# Antibody mutations against a muconolactone isomerase domain protein

How do you grip a protein surface crowded with charged and polar side chains that are already comfortable in water? That is the problem at this site on a muconolactone isomerase domain-containing protein from Actinomycetes. Arginines, glutamates and glutamines mingle with hydrophobic residues across its helices, loops and strands, and a binder has to repay every polar group that it strips of water.

The target sequence: MRTMLVIHMDTQKASRMIDNNEMAQFMQSALERLRPEAAYFGPHGGARTAFVVIDLEEPSQLPSITEPFFSQLGATIEMFPVMTADDVRTGLQQLASS

The starting binder, an antibody Fv: VH: QVQLVQSGAEVKKPGASVKVSCKASGYTFTDFPYHWVRQAPGQGLEWMGRITAYLYSTKYAPRLQDRVTMTRDTSTSTVYMELSSLRSEDTAVYYCARLMAFFDGKDYWGQGTTVTVSS VL: DVVMTQSPLSLPVTLGQPASISCKSSQSYYTELRGDLLNWFQQRPGQSPRRLIYEASKRDSGVPDRFSGSGSGTDFTLKISRVEAEDVGVYYCMQERKNTDTFGQGTRLEIK

Here is the predicted structure of the unmutated complex.
Amino acid sequence: MRTMLVIHMDTQKASRMIDNNEMAQFMQSALERLRPEAAYFGPHGGARTAFVVIDLEEPSQLPSITEPFFSQLGATIEMFPVMTADDVRTGLQQLASS
Amino acid sequence: QVQLVQSGAEVKKPGASVKVSCKASGYTFTDFPYHWVRQAPGQGLEWMGRITAYLYSTKYAPRLQDRVTMTRDTSTSTVYMELSSLRSEDTAVYYCARLMAFFDGKDYWGQGTTVTVSS
Amino acid sequence: DVVMTQSPLSLPVTLGQPASISCKSSQSYYTELRGDLLNWFQQRPGQSPRRLIYEASKRDSGVPDRFSGSGSGTDFTLKISRVEAEDVGVYYCMQERKNTDTFGQGTRLEIK
């Protein structure tokens, strides 16, 4: 299921990783591990934030997906399903035929 | 400086199993995915699979999925590839690799491990 | 199953001349984040492979700029602008996909 992750980083922990030149490796490892469809970065709600689109195959993947962000970045994570334009088109077609 | 060091050459009989190790050094994080690639004598490269530490989401090449197992020991920064029910066609050099793409494109390869399966 | 087809399979080249290797995949694969997930590898005689190009056209760190990748969808090309003696070896394309990665059969580059 296509899922948006909104990852709000703790300011002190993220600043420490940047100061130690660790942030780039951490993010590279995370993106390679998650193999996301899309990722965007910017300040949101007063915190350094990542917006990452993944395919959540099973709920049991959640600890592995989220723990590095919790433990190393002190993150707060929001998660919700999202659709592409094609998904919307398909969904509307199905709705019209029901 | 990252180095991938593989275990030594192995000679096996058909039907046995082999477990090749790949140890990472010069690196503080071990959560990158690792790939295993093999090459039979005179042949091209064959992707065998990859392992990630946190997801335990290992993906195997369909032709090998019934015989291959990849595991990881984070305390020693070591990944393992085990191939069971060996056949002569499994005679190859086995490589581990890290293939990094985001921010800085960089790859790291082990030196290769020769596995010979002879009857 | 994805099939990756390289051409030519053998490529004799004169030193200092350009070289071009084609790779065609049976199915495209790309993501918004990474684009076309096609890689090029070099294997010199007796050595481990080395990646040259990732995401179709991005050069790995430390790879000389005489190597370039291009293409999209199912058709990709590796170019060497001026072949040097150290470029002898076998070149592989590889497409990354969600669950599997697939190598091409290889192209042997030789100095004639």
């Amino acid at each position: 299921m296509r899922t948006m992750l909104v990852i709000h980083m703790d300011t002190q922990k993220a600043s420490r990783m940047i100061d130690n030149n660790e942030m780039a490796q951490f993010m590279q490892s995370a993106l390679e591990r998650l193999r996301p469809e899309a990722a965007y970065f910017g300040p949101h709600g007063g915190a350094r934030t990542a917006f990452v689109v993944i395919d959540l195959e099973e709920p049991s993947q959640l600890p592995s997906i989220t723990e590095p962000f919790f433990s190393q970045l002190g993150a707060t994570i929001e998660m919700f399903p999202v659709m592409t334009a094609d998904d919307v088109r398909t969904g509307l077609q199905q709705l019209a035929s029901s | 400086q990252v180095q991938l060091v593989q275990s030594g050459a192995e000679v096996k009989k058909p039907g046995a199993s082999v477990k090749v190790s790949c140890k990472a050094s010069g690196y503080t994080f071990t959560d990158f995915p690792y790939h295993w690639v093999r090459q039979a004598p005179g042949q091209g490269l064959e992707w065998m699979g990859r392992i990630t530490a946190y997801l335990y989401s290992t993906k195997y090449a369909p032709r090998l999925q019934d015989r291959v197992t990849m595991t990881r020991d984070t305390s020693t920064s070591t990944v393992y590839m085990e191939l069971s029910s060996l056949r002569s066609e499994d005679t190859a050099v086995y490589y581990c690799a890290r293939l990094m793409a985001f921010f800085d494109g960089k790859d790291y390869w082990g030196q290769g491990t020769t596995v010979t399966v002879s009857s | 199953d994805v099939v990756m087809t390289q051409s030519p399979l053998s490529l004799p080249v004169t030193l200092g001349q350009p070289a071009s290797i084609s790779c065609k995949s049976s199915q495209s694969y790309y993501t918004e984040l990474r684009g076309d997930l096609l890689n090029w590898f070099q294997q010199r005689p007796g050595q481990s492979p080395r990646r040259l190009i990732y995401e179709a056209s991005k050069r790995d760190s430390g790879v000389p700029d005489r190597f370039s990748g291009s293409g999209s969808g199912t058709d990709f090309t590796l170019k060497i602008s001026r072949v040097e003696a150290e470029d002898v070896g076998v070149y592989y394309c590889m497409q990354e996909r969600k669950n599997t990665d697939t190598f091409g059969q290889g192209t042997r580059l030789e100095i004639k």

Numbering runs sequentially along each chain, with no antibody scheme. Binder residues are marked heavy or light, and each round compares a variant with the current lead, the best design so far. All the structures and outcomes here are computed predictions, and none has been checked by experiment.

1. If the binder takes on light D36→N, its complex with the target is predicted to form about as readily as before. Neither the aspartate nor its neutral counterpart keeps up a contact with the target from this CDR-L1 position, so the charge probably matters little. Heavy F102 stops resting against target Q28, at no evident cost. The starting design remains the current lead.

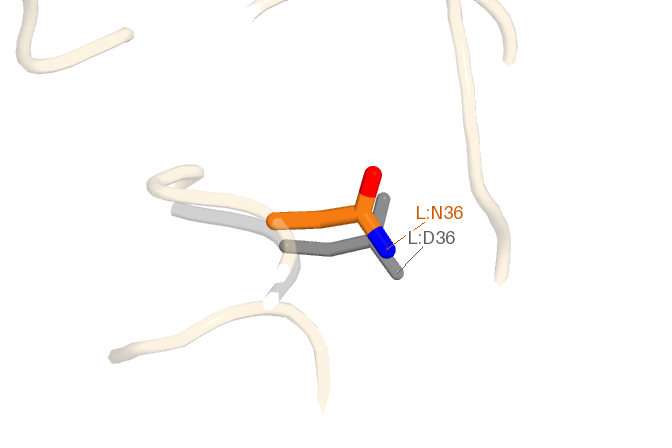
Light D36→N, with the old side chain in gray and the new in orange; target residues, blue in close-ups, are too distant to appear here. Here and below, any dashes link polar atoms that lie close in one sampled model; the text follows the consensus of the predictions, so the two can differ.

2. Light D101→T leaves the binder's predicted hold on the target looser. The CDR-L3 aspartate forms a salt bridge with R35, in a target loop, and uncharged threonine cannot replace that pairing. The missing charge is the likely cause, although the variant cannot be placed reliably on the target, so its contacts are unknown.

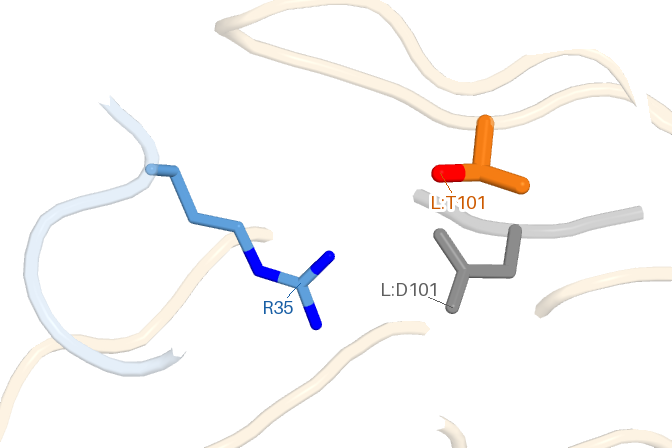
Light D101→T, shown with target R35.

3. Relative to the current lead, heavy Y54→L does little to alter the modelled association. The CDR-H2 tyrosine lies against S64 and P68 on a target helix, whereas leucine finds no lasting partner. Heavy K59 also loses its salt bridge to target E57, and heavy A101 its backbone hydrogen bond to target E32, while heavy P33 gains contact with target S29. The contacts do not explain why these losses cost so little.

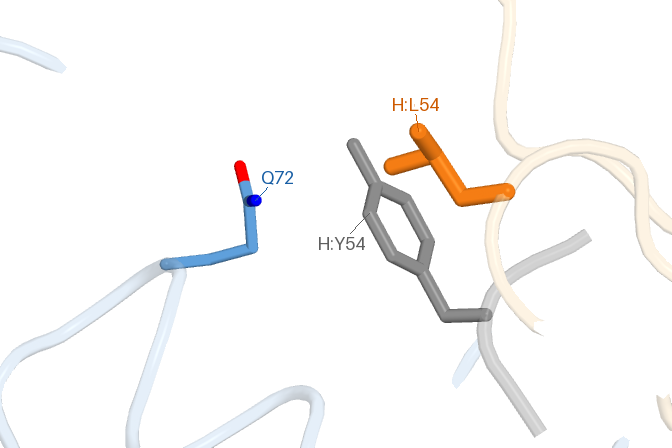
Heavy Y54→L with target Q72, the old binder overlaid on the new pose.

4. With light L33→E introduced, predicted affinity falls sharply. This CDR-L1 leucine nestles against target P36, A38 and A39, while its backbone hydrogen-bonds to that of target E37. Proline and alanine side chains offer nothing to stabilize a carboxylate, so glutamate probably pays heavily for leaving water. The variant's binding geometry is too uncertain to describe.

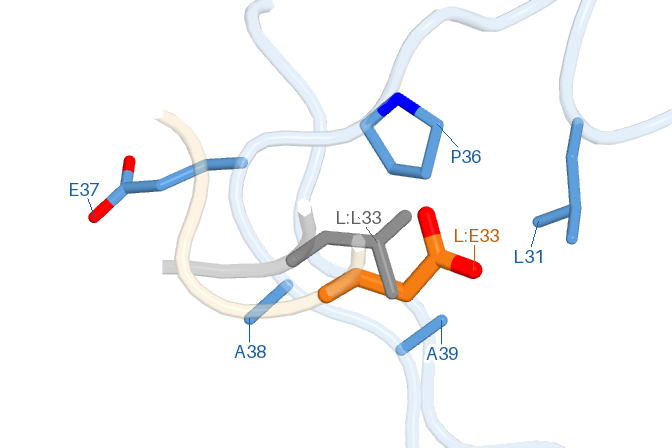
Light L33→E, shown with target L31, P36, E37, A38 and A39.

5. Heavy D31→T in CDR-H1: likely a poorer binder than the current lead, by prediction. The aspartate only grazes target S29, and the threonine variant yields no dependable model of the complex. Losing the charge or adding a branched side chain could matter to the loop, but the contacts leave this result unexplained.

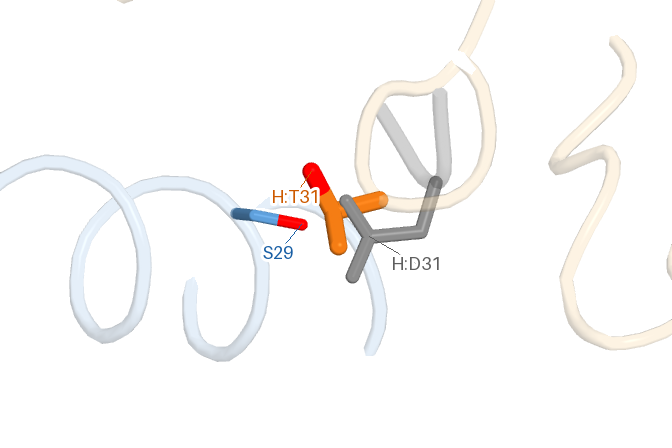
Heavy D31→T with target S29, the variant overlaid on the earlier design's pose.

6. I'd call heavy F102→V a predicted loser for binding. From CDR-H3, the phenylalanine spreads across Q28, L31 and E32 on a target helix, and its backbone hydrogen-bonds to that same Q28. Valine is probably too short to cover the surface that the ring does, though where this variant sits on the target is unclear.

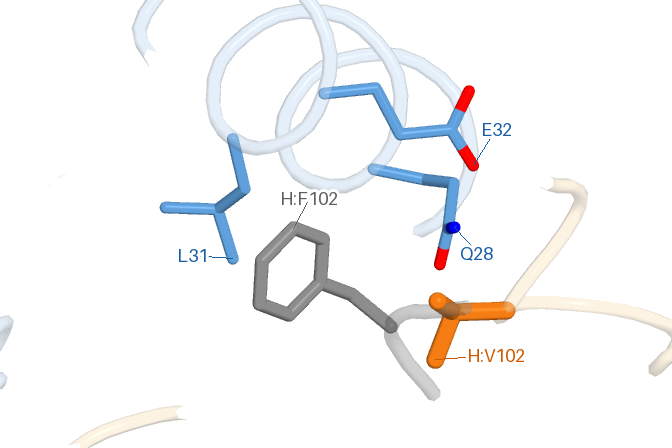
Heavy F102→V, shown with target Q28, L31 and E32.

7. If the binder carries heavy Y54→H, the complex is expected to form about as readily as the current lead's. The smaller ring keeps tyrosine's contact with target P68 but gives up target S64, and heavy F102 loses both its packing and its hydrogen bond with target Q28. Together with the leucine result, this suggests that heavy position 54 is tolerant.

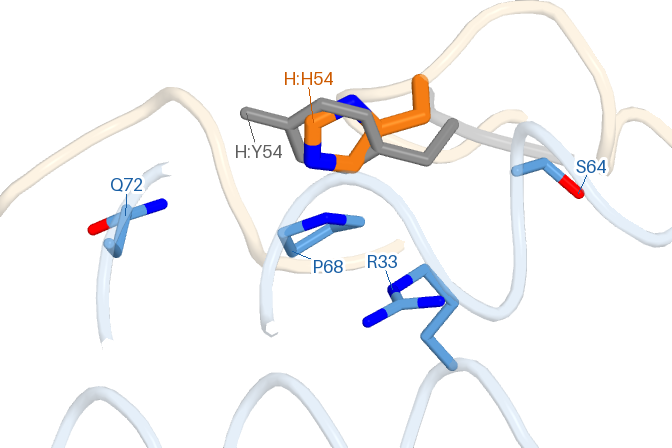
Heavy Y54→H, shown with target R33, S64, P68 and Q72.

8. Light E32→Y leaves the modelled hold about as it was. The CDR-L1 glutamate touches target A38 and pairs backbone to backbone with target E37. Tyrosine trades those interactions for packing against target Y40, farther along the strand. Elsewhere, heavy F102 gains a backbone hydrogen bond to target E32, and light K98 loses its salt bridge to target E57. The gains and losses plausibly cancel.

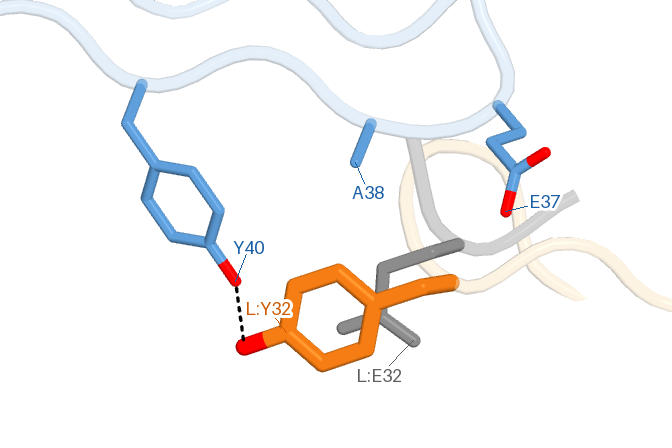
Light E32→Y, shown with target E37, A38 and Y40.

9. Compared with the current lead, heavy L99→E leaves the predicted association essentially unchanged. The CDR-H3 leucine just brushes target E32, while glutamate forms a salt bridge with target R35. The binder shifts, gaining hydrogen bonds to target S64, E57 and E32 but losing packing by heavy F32 and P33. A new salt bridge need not bring a net gain, and the starting design stays in place.

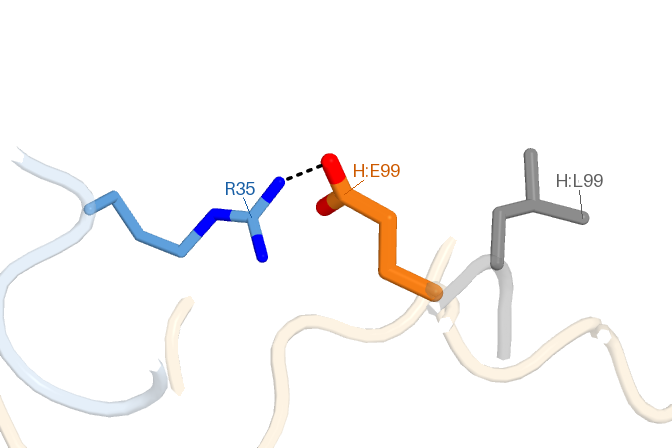
Heavy L99→E with target R35, the old binder overlaid on the new pose.

10. With heavy T52→N introduced, predicted affinity rises, and this variant becomes the current lead. Threonine has no regular partner at this CDR-H2 position, but asparagine's amide reaches the backbone of target R33. The binder shifts here too: heavy Y54, S57 and F102 gain hydrogen bonds to target S64, E57 and E32, respectively, as heavy F32 and P33 lose packing. Round 9 makes the same trade without benefit, which points to the asparagine's own hydrogen bond as the likely advantage.

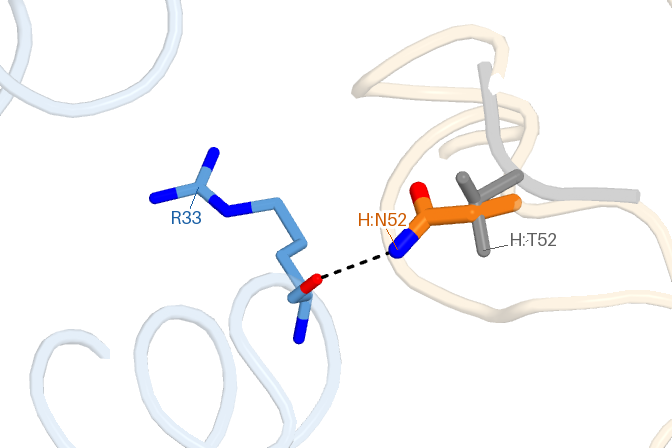
Heavy T52→N with target R33, the old binder overlaid on the new pose.

11. Heavy L55→H in CDR-H2: expected to be a poorer binder than the current lead. Leucine makes glancing contact with target R33, L34, Q61, S64 and I65, whereas histidine settles against S64 alone. With target L34 and I65 nearby, a nonpolar side chain may suit this spot better than a polar ring, even when it is loosely packed.

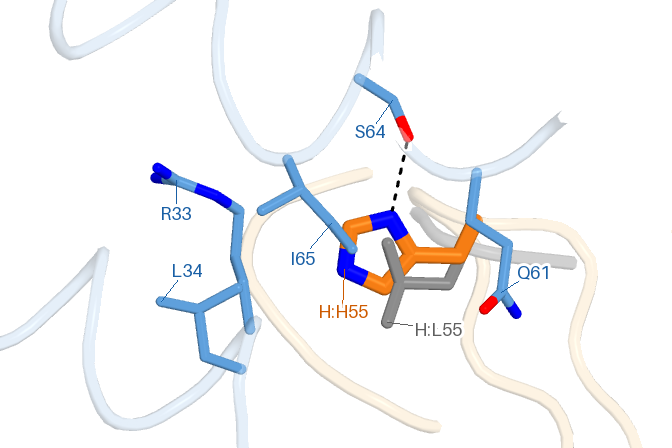
Heavy L55→H, shown with target R33, L34, Q61, S64 and I65.

12. I'd call heavy L55→D a loss for computed binding. Of leucine's neighbors, the aspartate retains only a faint touch on target S64. The salt bridge from heavy D31 to target R33 disappears, as do the hydrogen bonds from heavy Y54 and S57 to target S64 and E57. Both polar replacements fare worse, which supports a preference for hydrophobic character here.

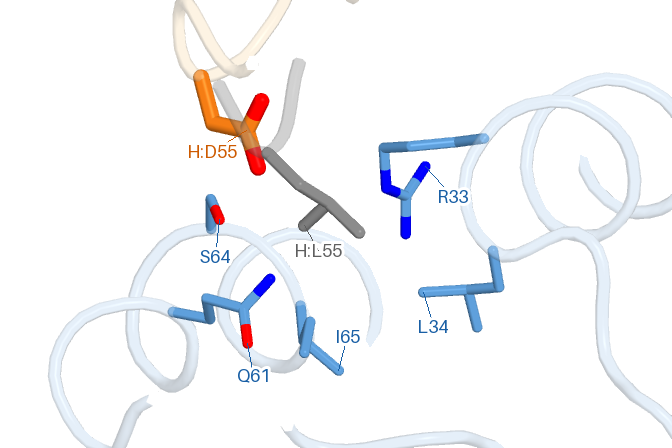
Heavy L55→D, shown with target R33, L34, Q61, S64 and I65.

13. If the binder undergoes heavy A101→V, its complex is predicted to form more readily. This CDR-H3 residue keeps its backbone hydrogen bond to target E32, and the larger side chain now leans on target R35. Arginine has a hydrocarbon stem as well as a charge, which may explain why valine suits it. Heavy F102 also gains a backbone hydrogen bond to target Q28, and heavy F103 reaches target M27. The mutation joins heavy T52→N in the current lead.

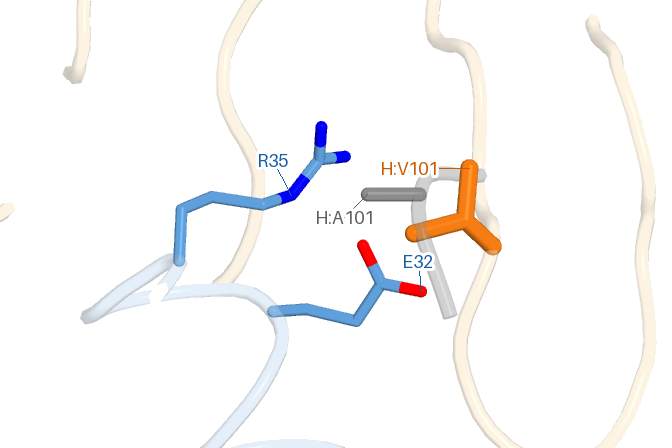
Heavy A101→V, shown with target E32 and R35.

14. Heavy D104→S leaves the predicted hold looser. The CDR-H3 aspartate only skims target Q28, and serine makes no persistent contact, so the effect is probably indirect. Heavy L99 and F102 lose backbone hydrogen bonds to target R35 and Q28, respectively, and heavy R50 brings its positive charge close to that of target R35. The aspartate may help keep the loop in shape, and it stays.

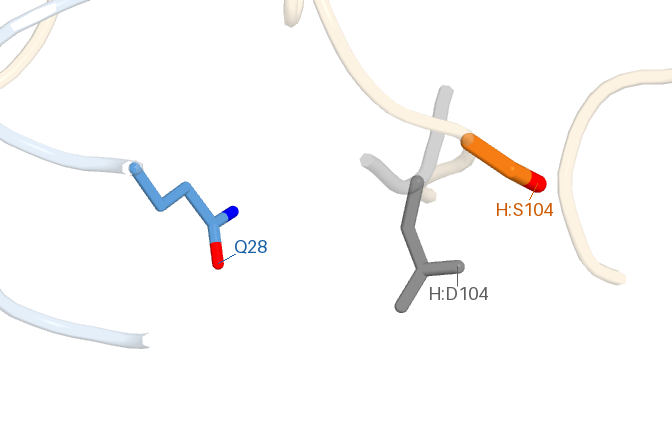
Heavy D104→S, shown with target Q28.

15. Relative to the current lead, heavy F103→I strengthens the modelled association. Phenylalanine covers target M27, Q28 and L31, while isoleucine sits against Q28, S29 and E32 of the same helix and adds a backbone hydrogen bond to that E32. Beyond CDR-H3, heavy F32 meets target R33 and heavy L55 engages target L34 and Q61, although heavy F102 gives up some contacts. The smaller, branched side chain seems to let the binder seat better, and it is carried forward.

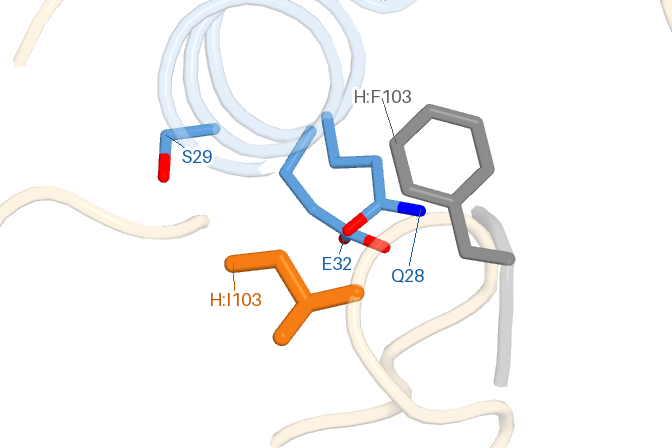
Heavy F103→I with target Q28, S29 and E32, the old binder overlaid on the new pose.

16. With heavy M100→G introduced, computed affinity rises. Methionine presses against target E32, whereas glycine makes only slight contact with target E32 and R35. The gains appear elsewhere: heavy V101 and F102 close in on target R35, and heavy D31 hydrogen-bonds to target S29, though heavy F32 and L55 let go of target R33 and Q61. Removing the side chain may give CDR-H3 the room or backbone freedom to fit more closely. This variant becomes the current lead.

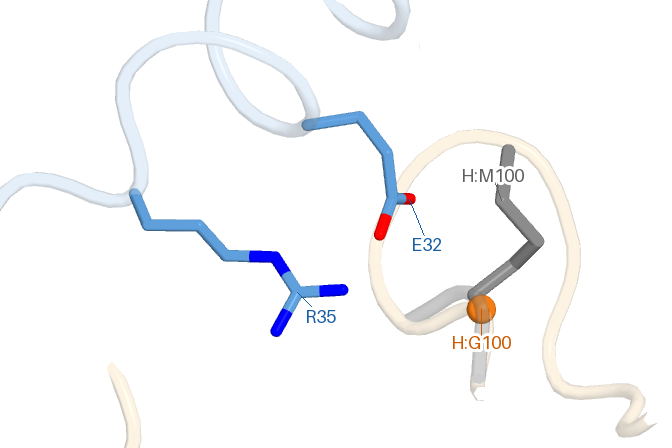
Heavy M100→G, shown with target E32 and R35.

17. Heavy Y54→F in CDR-H2: predicted to be on par with the current lead. The ring still lies against target R33 and S64, but without the hydroxyl it loses the hydrogen bond to the S64 backbone. Heavy L55 also slips off target L34. That hydrogen bond appears to add little, perhaps because water serves as well, and the tyrosine is kept.

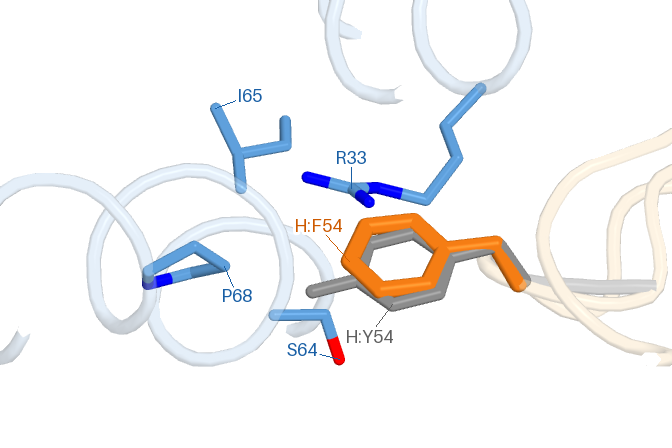
Heavy Y54→F, shown with target R33, S64, I65 and P68.

The best design overall is the one from round 16, combining heavy T52→N, M100→G, A101→V and F103→I with the unchanged light chain. It is predicted to bind far better than the starting design, and its interface is modelled with confidence.

Its sequence: VH: QVQLVQSGAEVKKPGASVKVSCKASGYTFTDFPYHWVRQAPGQGLEWMGRINAYLYSTKYAPRLQDRVTMTRDTSTSTVYMELSSLRSEDTAVYYCARLGVFIDGKDYWGQGTTVTVSS VL: DVVMTQSPLSLPVTLGQPASISCKSSQSYYTELRGDLLNWFQQRPGQSPRRLIYEASKRDSGVPDRFSGSGSGTDFTLKISRVEAEDVGVYYCMQERKNTDTFGQGTRLEIK

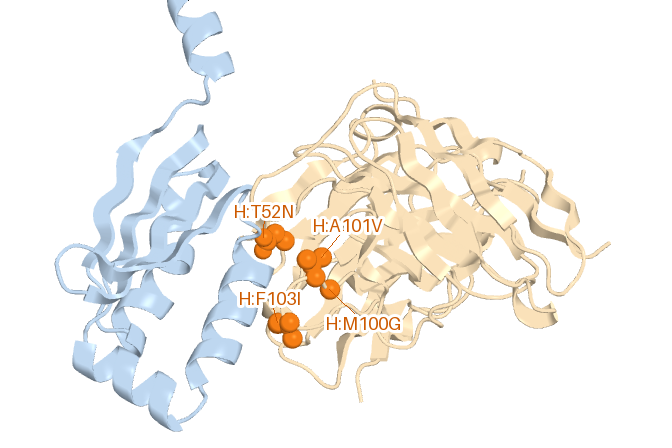
The whole final complex, with the target in pale blue, the binder in pale orange and side chains that differ from the start as orange spheres.

So what does this target want? The predictions favor a binder that fits closely along target Q28 through A39, combining nonpolar packing with hydrogen bonds that involve the backbone. In CDR-H3, that means glycine at heavy 100, valine at heavy 101 against target R35, a large ring at heavy 102 and a branched aliphatic side chain at heavy 103. In CDR-H2, they favor an amide at heavy 52 to reach the backbone of target R33, and a hydrophobic residue at heavy 55 beside target L34. On the light chain, leucine at 33 covers the nonpolar patch of target P36, A38 and A39.

The predictions argue most strongly against an acidic residue on that patch, and also against polar replacements at heavy 55 or a small side chain at heavy 102. They favor keeping heavy D31, which ends up paired with target R33, along with heavy D104 and light D101, even though neither is a steady contact in the final complex. Heavy 54 and 99 and light 32 and 36 offer more latitude, at least for the substitutions tried.